# Nanobody design against a sigma-70 region 4 protein

A glutamate, wedged between a leucine and a methionine, puts a negative charge on a largely hydrophobic stretch of helix. It belongs to the target, an RNA polymerase sigma-70 region 4 domain-containing protein from Anaerobacillus. Plausible as they may look, all structures and binding effects here are computed, and none has been measured.

Target sequence: MIKTSISSEDSILFLEMTGWLESPNYKQKLYRRLPYVKILKDFKSDERKKFISIYNDMKYLLLDKEIDILDRLYGVNNEKCSSLREIGEWLGVGPGRVRQIRNKAETKMCREIKRRIVKAEELE

Starting nanobody: EVQLVESGGGTVQPGGSLRLSCEVSGTTAFPMPMGWDRQAPGKQRELVATIFLSGLTDYADSVKGRFAISRDKDKNTVYLEMNNLKPEDTAVYYCDVRTVNLRTFDGHQSWGQGTQVTVSS

Backbone model:
Amino acid sequence: MIKTSISSEDSILFLEMTGWLESPNYKQKLYRRLPYVKILKDFKSDERKKFISIYNDMKYLLLDKEIDILDRLYGVNNEKCSSLREIGEWLGVGPGRVRQIRNKAETKMCREIKRRIVKAEELE
Amino acid sequence: EVQLVESGGGTVQPGGSLRLSCEVSGTTAFPMPMGWDRQAPGKQRELVATIFLSGLTDYADSVKGRFAISRDKDKNTVYLEMNNLKPEDTAVYYCDVRTVNLRTFDGHQSWGQGTQVTVSS
Repeated sequence: MIKTSISSEDSILFLEMTGWLESPNYKQKLYRRLPYVKILKDFKSDERKKFISIYNDMKYLLLDKEIDILDRLYGVNNEKCSSLREIGEWLGVGPGRVRQIRNKAETKMCREIKRRIVKAEELE
Repeated sequence: EVQLVESGGGTVQPGGSLRLSCEVSGTTAFPMPMGWDRQAPGKQRELVATIFLSGLTDYADSVKGRFAISRDKDKNTVYLEMNNLKPEDTAVYYCDVRTVNLRTFDGHQSWGQGTQVTVSS
């Protein structure tokens, strides 16, 4: 049962990388953006491995189309991370539509991750 | 409450080196992006260096190649190695940390009181 729980540190990394830890309370000029793309493109990094592990655990929340898009964005089972434009060309839609689908999919995953963090804190 | 204790500032000659330290404590703090800002007399506070939870780093253009940020997760401490210091690096250096409330997931940014770095002959 411990293995079914995502560690709080790994979960916070996922939320930081997807932008779900940002708050309007941050000062814009001193706010530091997470280099999301650099982390995903570093296929050897421990941070990428943790991110992909969490993503794989959360896929059950997603529609098949959402999985297809995120697998390509995150470089899962591929040699590279595809851009929104490249995925849009593959789907026959604009990159704005791809971004909307990504946002919805990431929202679903991040809600569940936050729920698990809260539950894990209660058990500690 | 998050507490930040900065140390390592001082006066050095041009070309000198200093190592700043910032120990972060507090039972509700969860280390997120940590870093250093600085404010020179008569200027706005500016970002100097950031280390993310992932280990990736980012630097202001004016310090790239001269400054190195690192973190010791076991000690909850962030360091700034400053090499080849120049008079324009003279400023108060502030440690900063972004924390997260694990119940609300609101982020907050906290700063220390600052440590003076002076580069003069």

Numbering is sequential along each chain, without an antibody scheme. The starting nanobody rests CDR1 on the target helix carrying I12 and that glutamate, E16. CDR2 lies against target P35 and I39, CDR3 reaches the helix around I117, and binder D37 and D96 form salt bridges with target R32. Every change is to the binder, and each trial builds on the current lead, the best design so far.

## 1. F30W and F52L

With F30W and F52L, the design ranks lower than the start. In CDR1, F30 lies against target S8, E9 and I12, while F52 in CDR2 covers target R32 and P35. One ring grows and the other disappears, but the variant has no reliable pose to show which matters.

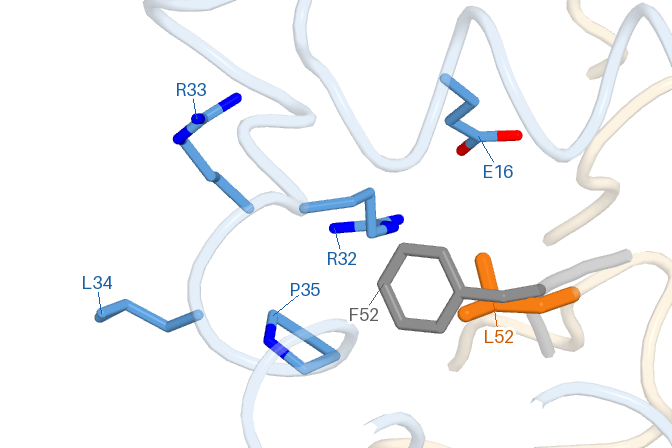
F52L near target R32 and P35, with the old side chain gray, the new one orange and target residues blue. These views use one predicted model apiece and draw its polar contacts as dashes; a bond that most other predictions lack is treated as absent in the text.

## 2. L56I

L56I leaves the ranking about where it was. This CDR2 leucine touches target P35 and I39, and isoleucine offers the same hydrophobic bulk with different branching. Its placement is uncertain, and the starting design remains the current lead.

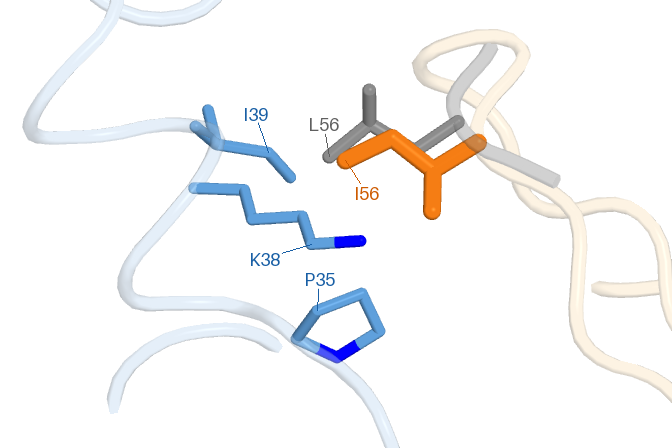
L56I beside target P35, K38 and I39.

## 3. S54A and G107Q

The pair S54A and G107Q is expected to give a stronger binder, and both are carried forward. In CDR3, G107 only grazes target S23, whereas glutamine lies along L21, S23 and P24 and hydrogen-bonds to the backbone of E22. In CDR2, A54 keeps the serine's contact with target E47 but loses I39. The added reach over the loop is a plausible cause, though neither change is tested alone.

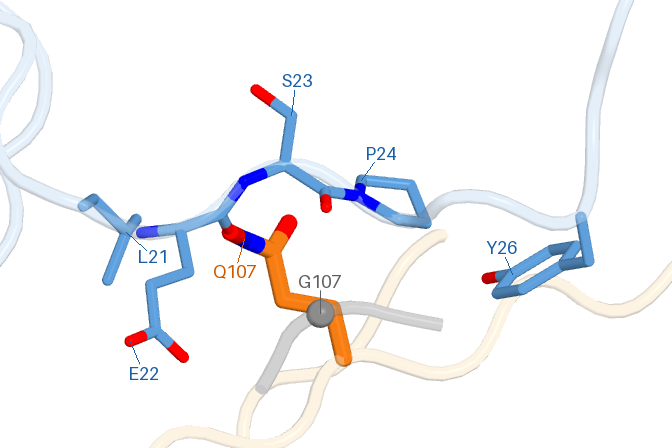
G107Q at the target loop from L21 to P24.

## 4. F30V, L53N and D96I

The calculation disfavors F30V, L53N and D96I together. Binder F30 and L53 both cover target E9 and I12, and L53 also reaches L13. The changes shrink one side chain, make the other polar and remove the charge that pairs binder D96 with target R32. Any of these could hurt, and no dependable pose emerges.

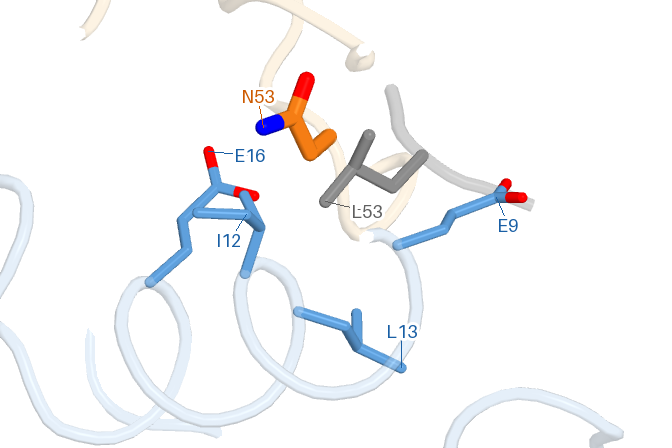
L53N facing target E9, I12, L13 and E16.

## 5. G35E, L102V and Q109I

Combining G35E, L102V and Q109I makes predicted binding far weaker. Binder L102 spans target I12, I117 and E121, a reach that valine may lack. Binder G35 and Q109 merely brush target R32 and P24, respectively. With the variant's pose unresolved, the contacts cannot explain so large a drop.

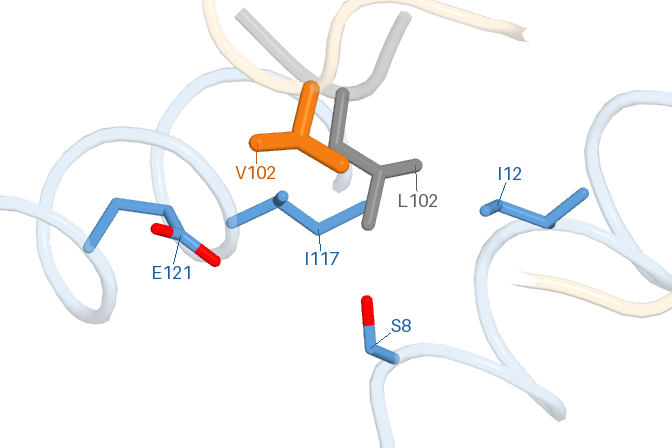
L102V among target I12, I117 and E121.

## 6. F30H, D96W and L102R

A design carrying F30H, D96W and L102R ranks worse. It puts more polar side chains at two positions that cover target I12, and tryptophan cannot make the salt bridge to target R32. Arginine could in principle pair with target E121, but the model offers no trustworthy pose to check.

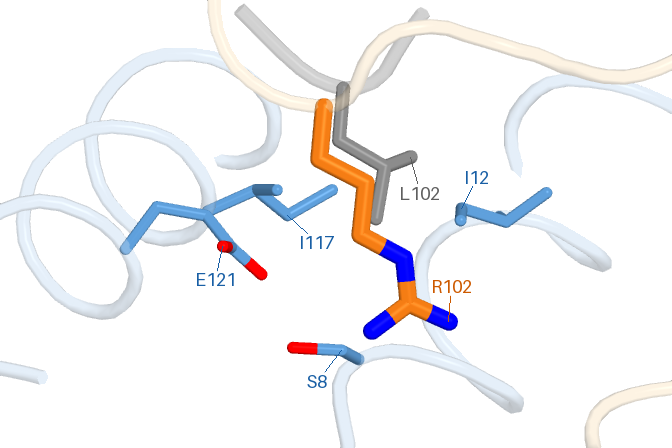
L102R near target I12, I117 and E121.

## 7. Q107L

Q107L alone is expected to be a weaker binder. Leucine touches target L21 and E22 but gives up S23, P24 and the hydrogen bond to the E22 backbone. Binder F30 and M32 also slip off target I12, and M32 off L21. The glutamine amide probably helps hold the nanobody in place, so it stays.

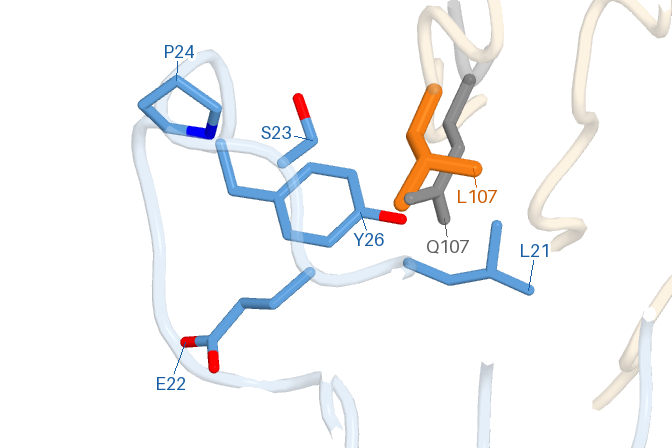
Q107L against target L21, E22, S23 and P24.

## 8. L56I on the current lead

Applied to the current lead, L56I makes no real difference to the ranking. Isoleucine adds target P35 to the leucine's contact with I39, but the pose shifts and binder R103 loses its hydrogen bond to the target E121 backbone. Gain and loss may cancel, and the change is dropped.

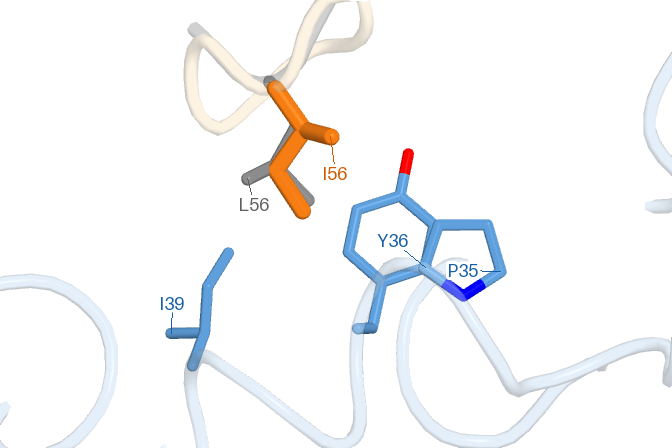
L56I near target P35, Y36 and I39, with the old binder laid onto the new pose.

## 9. F30L, M32L and F105L

Predicted binding is weaker with F30L, M32L and F105L. Binder F30 covers target E9 and I12, M32 touches I12, E16 and L21, and F105 lies on K114, I117 and V118. Losing two aromatic rings may leave these surfaces less well covered, although the pose is too uncertain to single out any change.

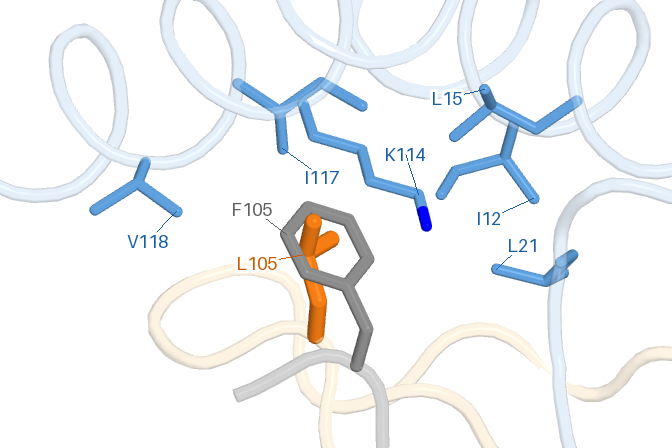
F105L near target L15, K114, I117 and V118.

## 10. F52S

F52S is favored by the calculation and becomes the current lead. The phenylalanine rests on target R33, L34 and P35. With serine the pose shifts, and the hydroxyl hydrogen-bonds to target E16 and Y36. The backbone at binder L53 and A54 also bonds to E16, and A54 gains target M17, while binder R98 loses its salt bridge to E16. Removing the ring seems to let CDR2 surround the carboxylate with hydrogen-bond donors.

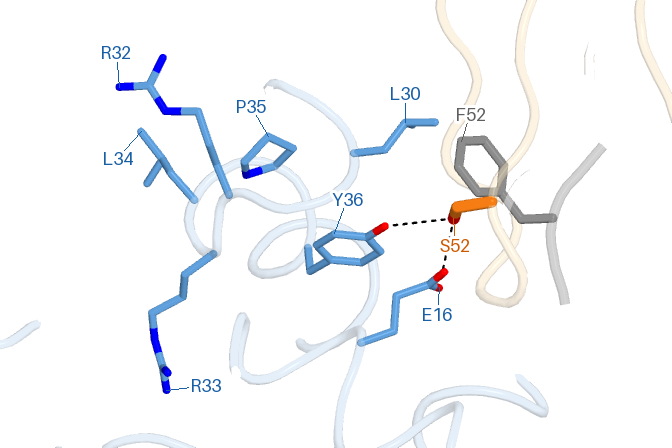
F52S with target E16, P35 and Y36.

## 11. M32L, L56A and V100L

With M32L, L56A and V100L, the design ranks higher, and all three are kept. In CDR3, L100 settles on target I12, which valine hardly reached, while binder L32 and F105 let go of it. L32 retains target L21. A56 keeps target Y36 but sheds L30 and P35, and binder Q107 gains a hydrogen bond to target Y31. The benefit may lie in this redistribution of hydrophobic bulk, with no single change isolated.

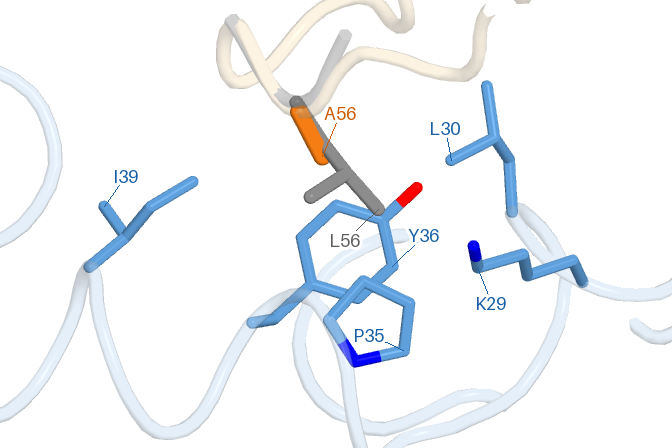
L56A near target L30, P35 and Y36.

## 12. A56V and R98F

A56V with R98F ranks worse. Valine adds target P35, and in CDR3 the phenylalanine keeps target P24 but trades Y31 for N25 and Y26. Binder P33 and T50 also pick up Y26. However, binder L32, T50 and S52 lose their packing on target L21, L30 and Y36, respectively, which may outweigh the new contacts.

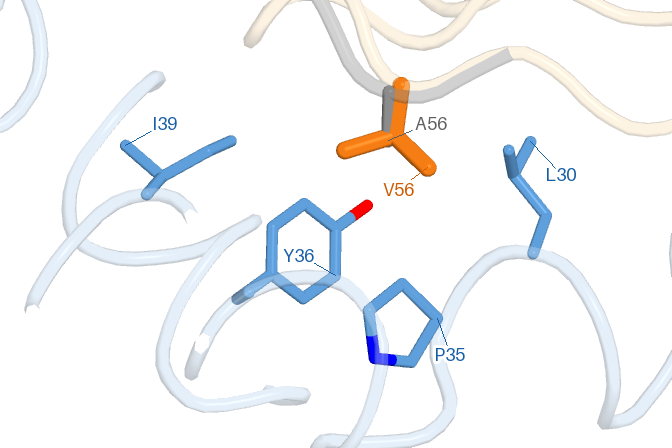
A56V beside target L30, P35 and Y36.

## 13. A54G and Q109L

A54G and Q109L together are expected to give a much weaker binder. Binder A54 fits against target M17 and Y36 and bonds to E16 through its backbone; glycine retains none of this. L109 scarcely meets target Y26, where glutamine sat firmly. The pose shifts, breaking the bond from binder S52 to E16 and the salt bridge from binder D58 to target K29. Glycine may make CDR2 too flexible, though Q109L could contribute.

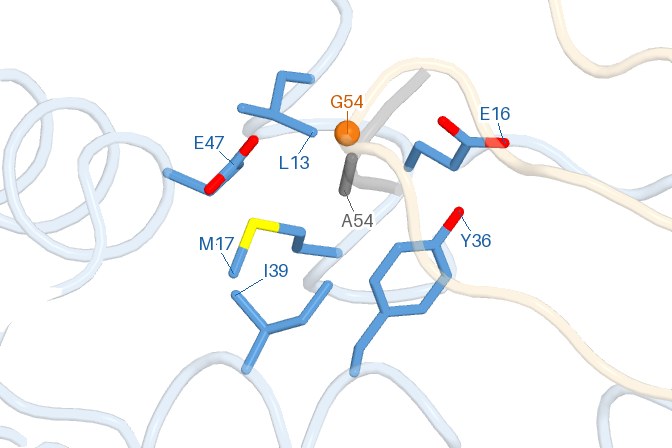
A54G near target E16, M17 and Y36.

## 14. R98H and D106R

Predicted binding is stronger with R98H and D106R, and the current lead takes both. Histidine keeps the arginine's contacts with target P24 and Y31, adds Q28 and hydrogen-bonds to Y31. Binder L53, D58 and F105 gain target E9, L30 and L21, respectively. Position 106 has no lasting target contact before or after, so the compact polar ring is the more visible explanation, but a charge effect remains possible.

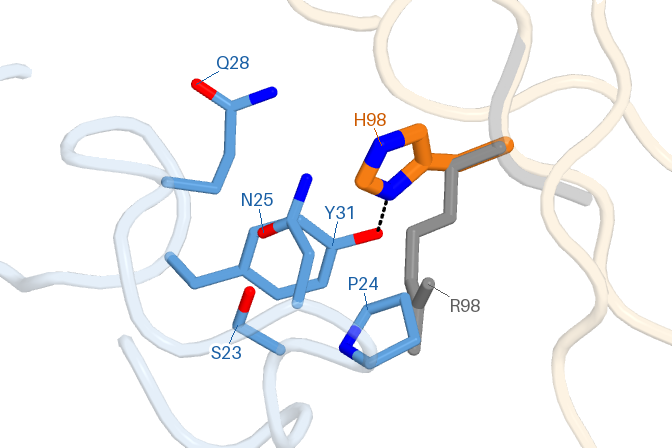
R98H among target P24, Q28 and Y31.

## 15. S52N and L53Q

The calculation strongly disfavors S52N with L53Q. Asparagine still bonds to target Y36 but loses E16 and L30. Glutamine keeps target I12 and L13 but loses E9, and the backbone bonds from binder positions 53 and 54 to E16 both vanish. Polarity alone appears insufficient here, since the hydrogen bonds to E16 probably need a precise fit.

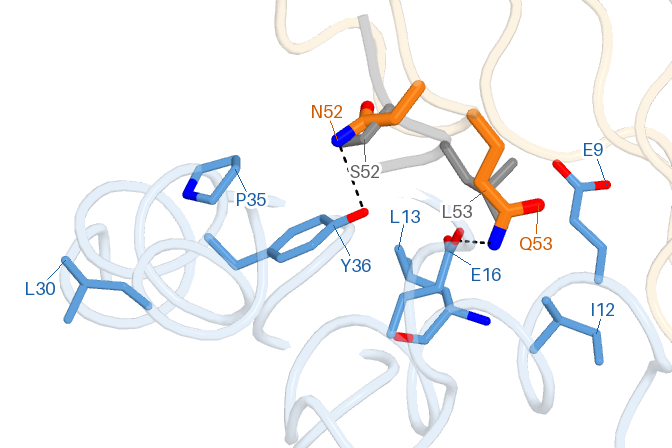
S52N and L53Q near target I12, L13, E16 and Y36.

## 16. F30M and P33I

The CDR1 changes F30M and P33I rank lower. Methionine adds target S8 to E9 and I12, and isoleucine adds target L30 to Y31. Binder F105 gains target I12, but both it and binder L32 leave target L21. Uncovering that leucine, or giving up the rigid proline, may cost more than the additions return.

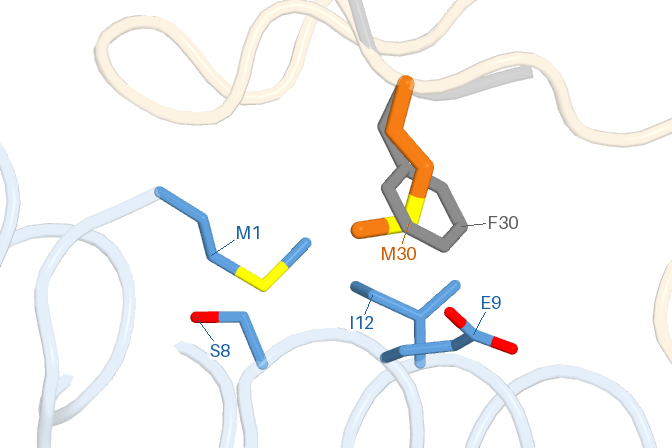
F30M against target S8, E9 and I12.

## 17. F30K, A56W and D58P

With F30K, A56W and D58P, the design ranks far worse. Lysine makes only glancing contact with target S8 and I12, and no salt bridge to E9. Tryptophan adds target Y31 to P35 and Y36, but binder P58 loses the aspartate's contact with target L30, as does binder S52. Despite small gains elsewhere, binder L32 leaves target L21 and L53 leaves E9. Poorer cover of the helix and a distorted CDR2 are both plausible causes.

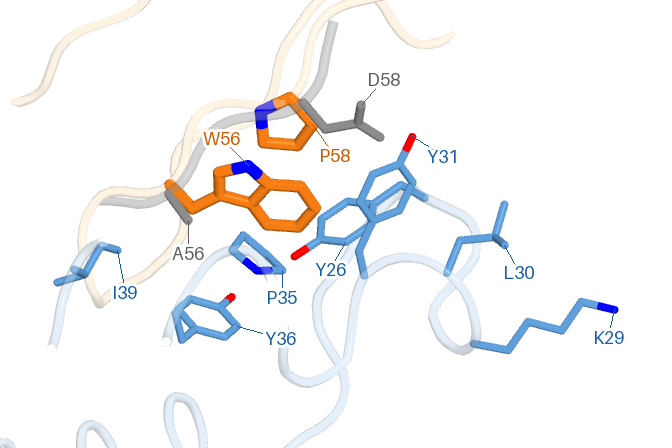
A56W and D58P near target L30, Y31, P35 and Y36.

## What the target wants

The best design comes from trial 14. It carries M32L, F52S, S54A, L56A, R98H, V100L, D106R and G107Q, ranks far higher than the start and has a confidently predicted interface.

Final nanobody: EVQLVESGGGTVQPGGSLRLSCEVSGTTAFPLPMGWDRQAPGKQRELVATISLAGATDYADSVKGRFAISRDKDKNTVYLEMNNLKPEDTAVYYCDVHTLNLRTFRQHQSWGQGTQVTVSS

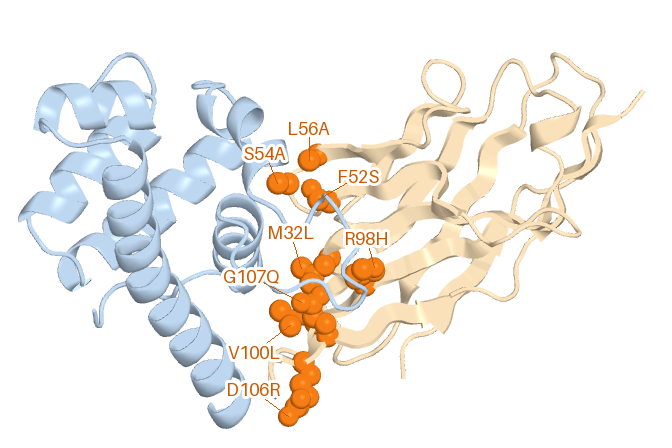
The final complex, with the target pale blue, the binder pale orange and side chains that differ from the start as orange spheres.

The predictions favor a compact CDR2 around target E16 and Y36: serine at binder position 52, leucine at 53 and small alanines at 54 and 56, with the serine and the backbone supplying hydrogen bonds to E16. They also favor polar side chains against the target loop, with binder H98 and Q107 bonding to Y31 and Q107 to the E22 backbone.

Hydrophobic side chains carry most of the rest. Binder F30, L53 and L100 cover target I12, L32 and F105 cover L21, and L102 and F105 lie on the helix around I117. Binder K73 adds salt bridges to target E9 and E47, though it sits near the like-charged K50. The starting salt bridges to target R32 are absent.

Single changes argue against phenylalanine at binder position 52 and leucine at 107. Combined changes suggest, less firmly, avoiding replacements for F30 or L102, polar residues at 53, glycine at 54 and extra bulk that pulls the binder off target L21 or L30.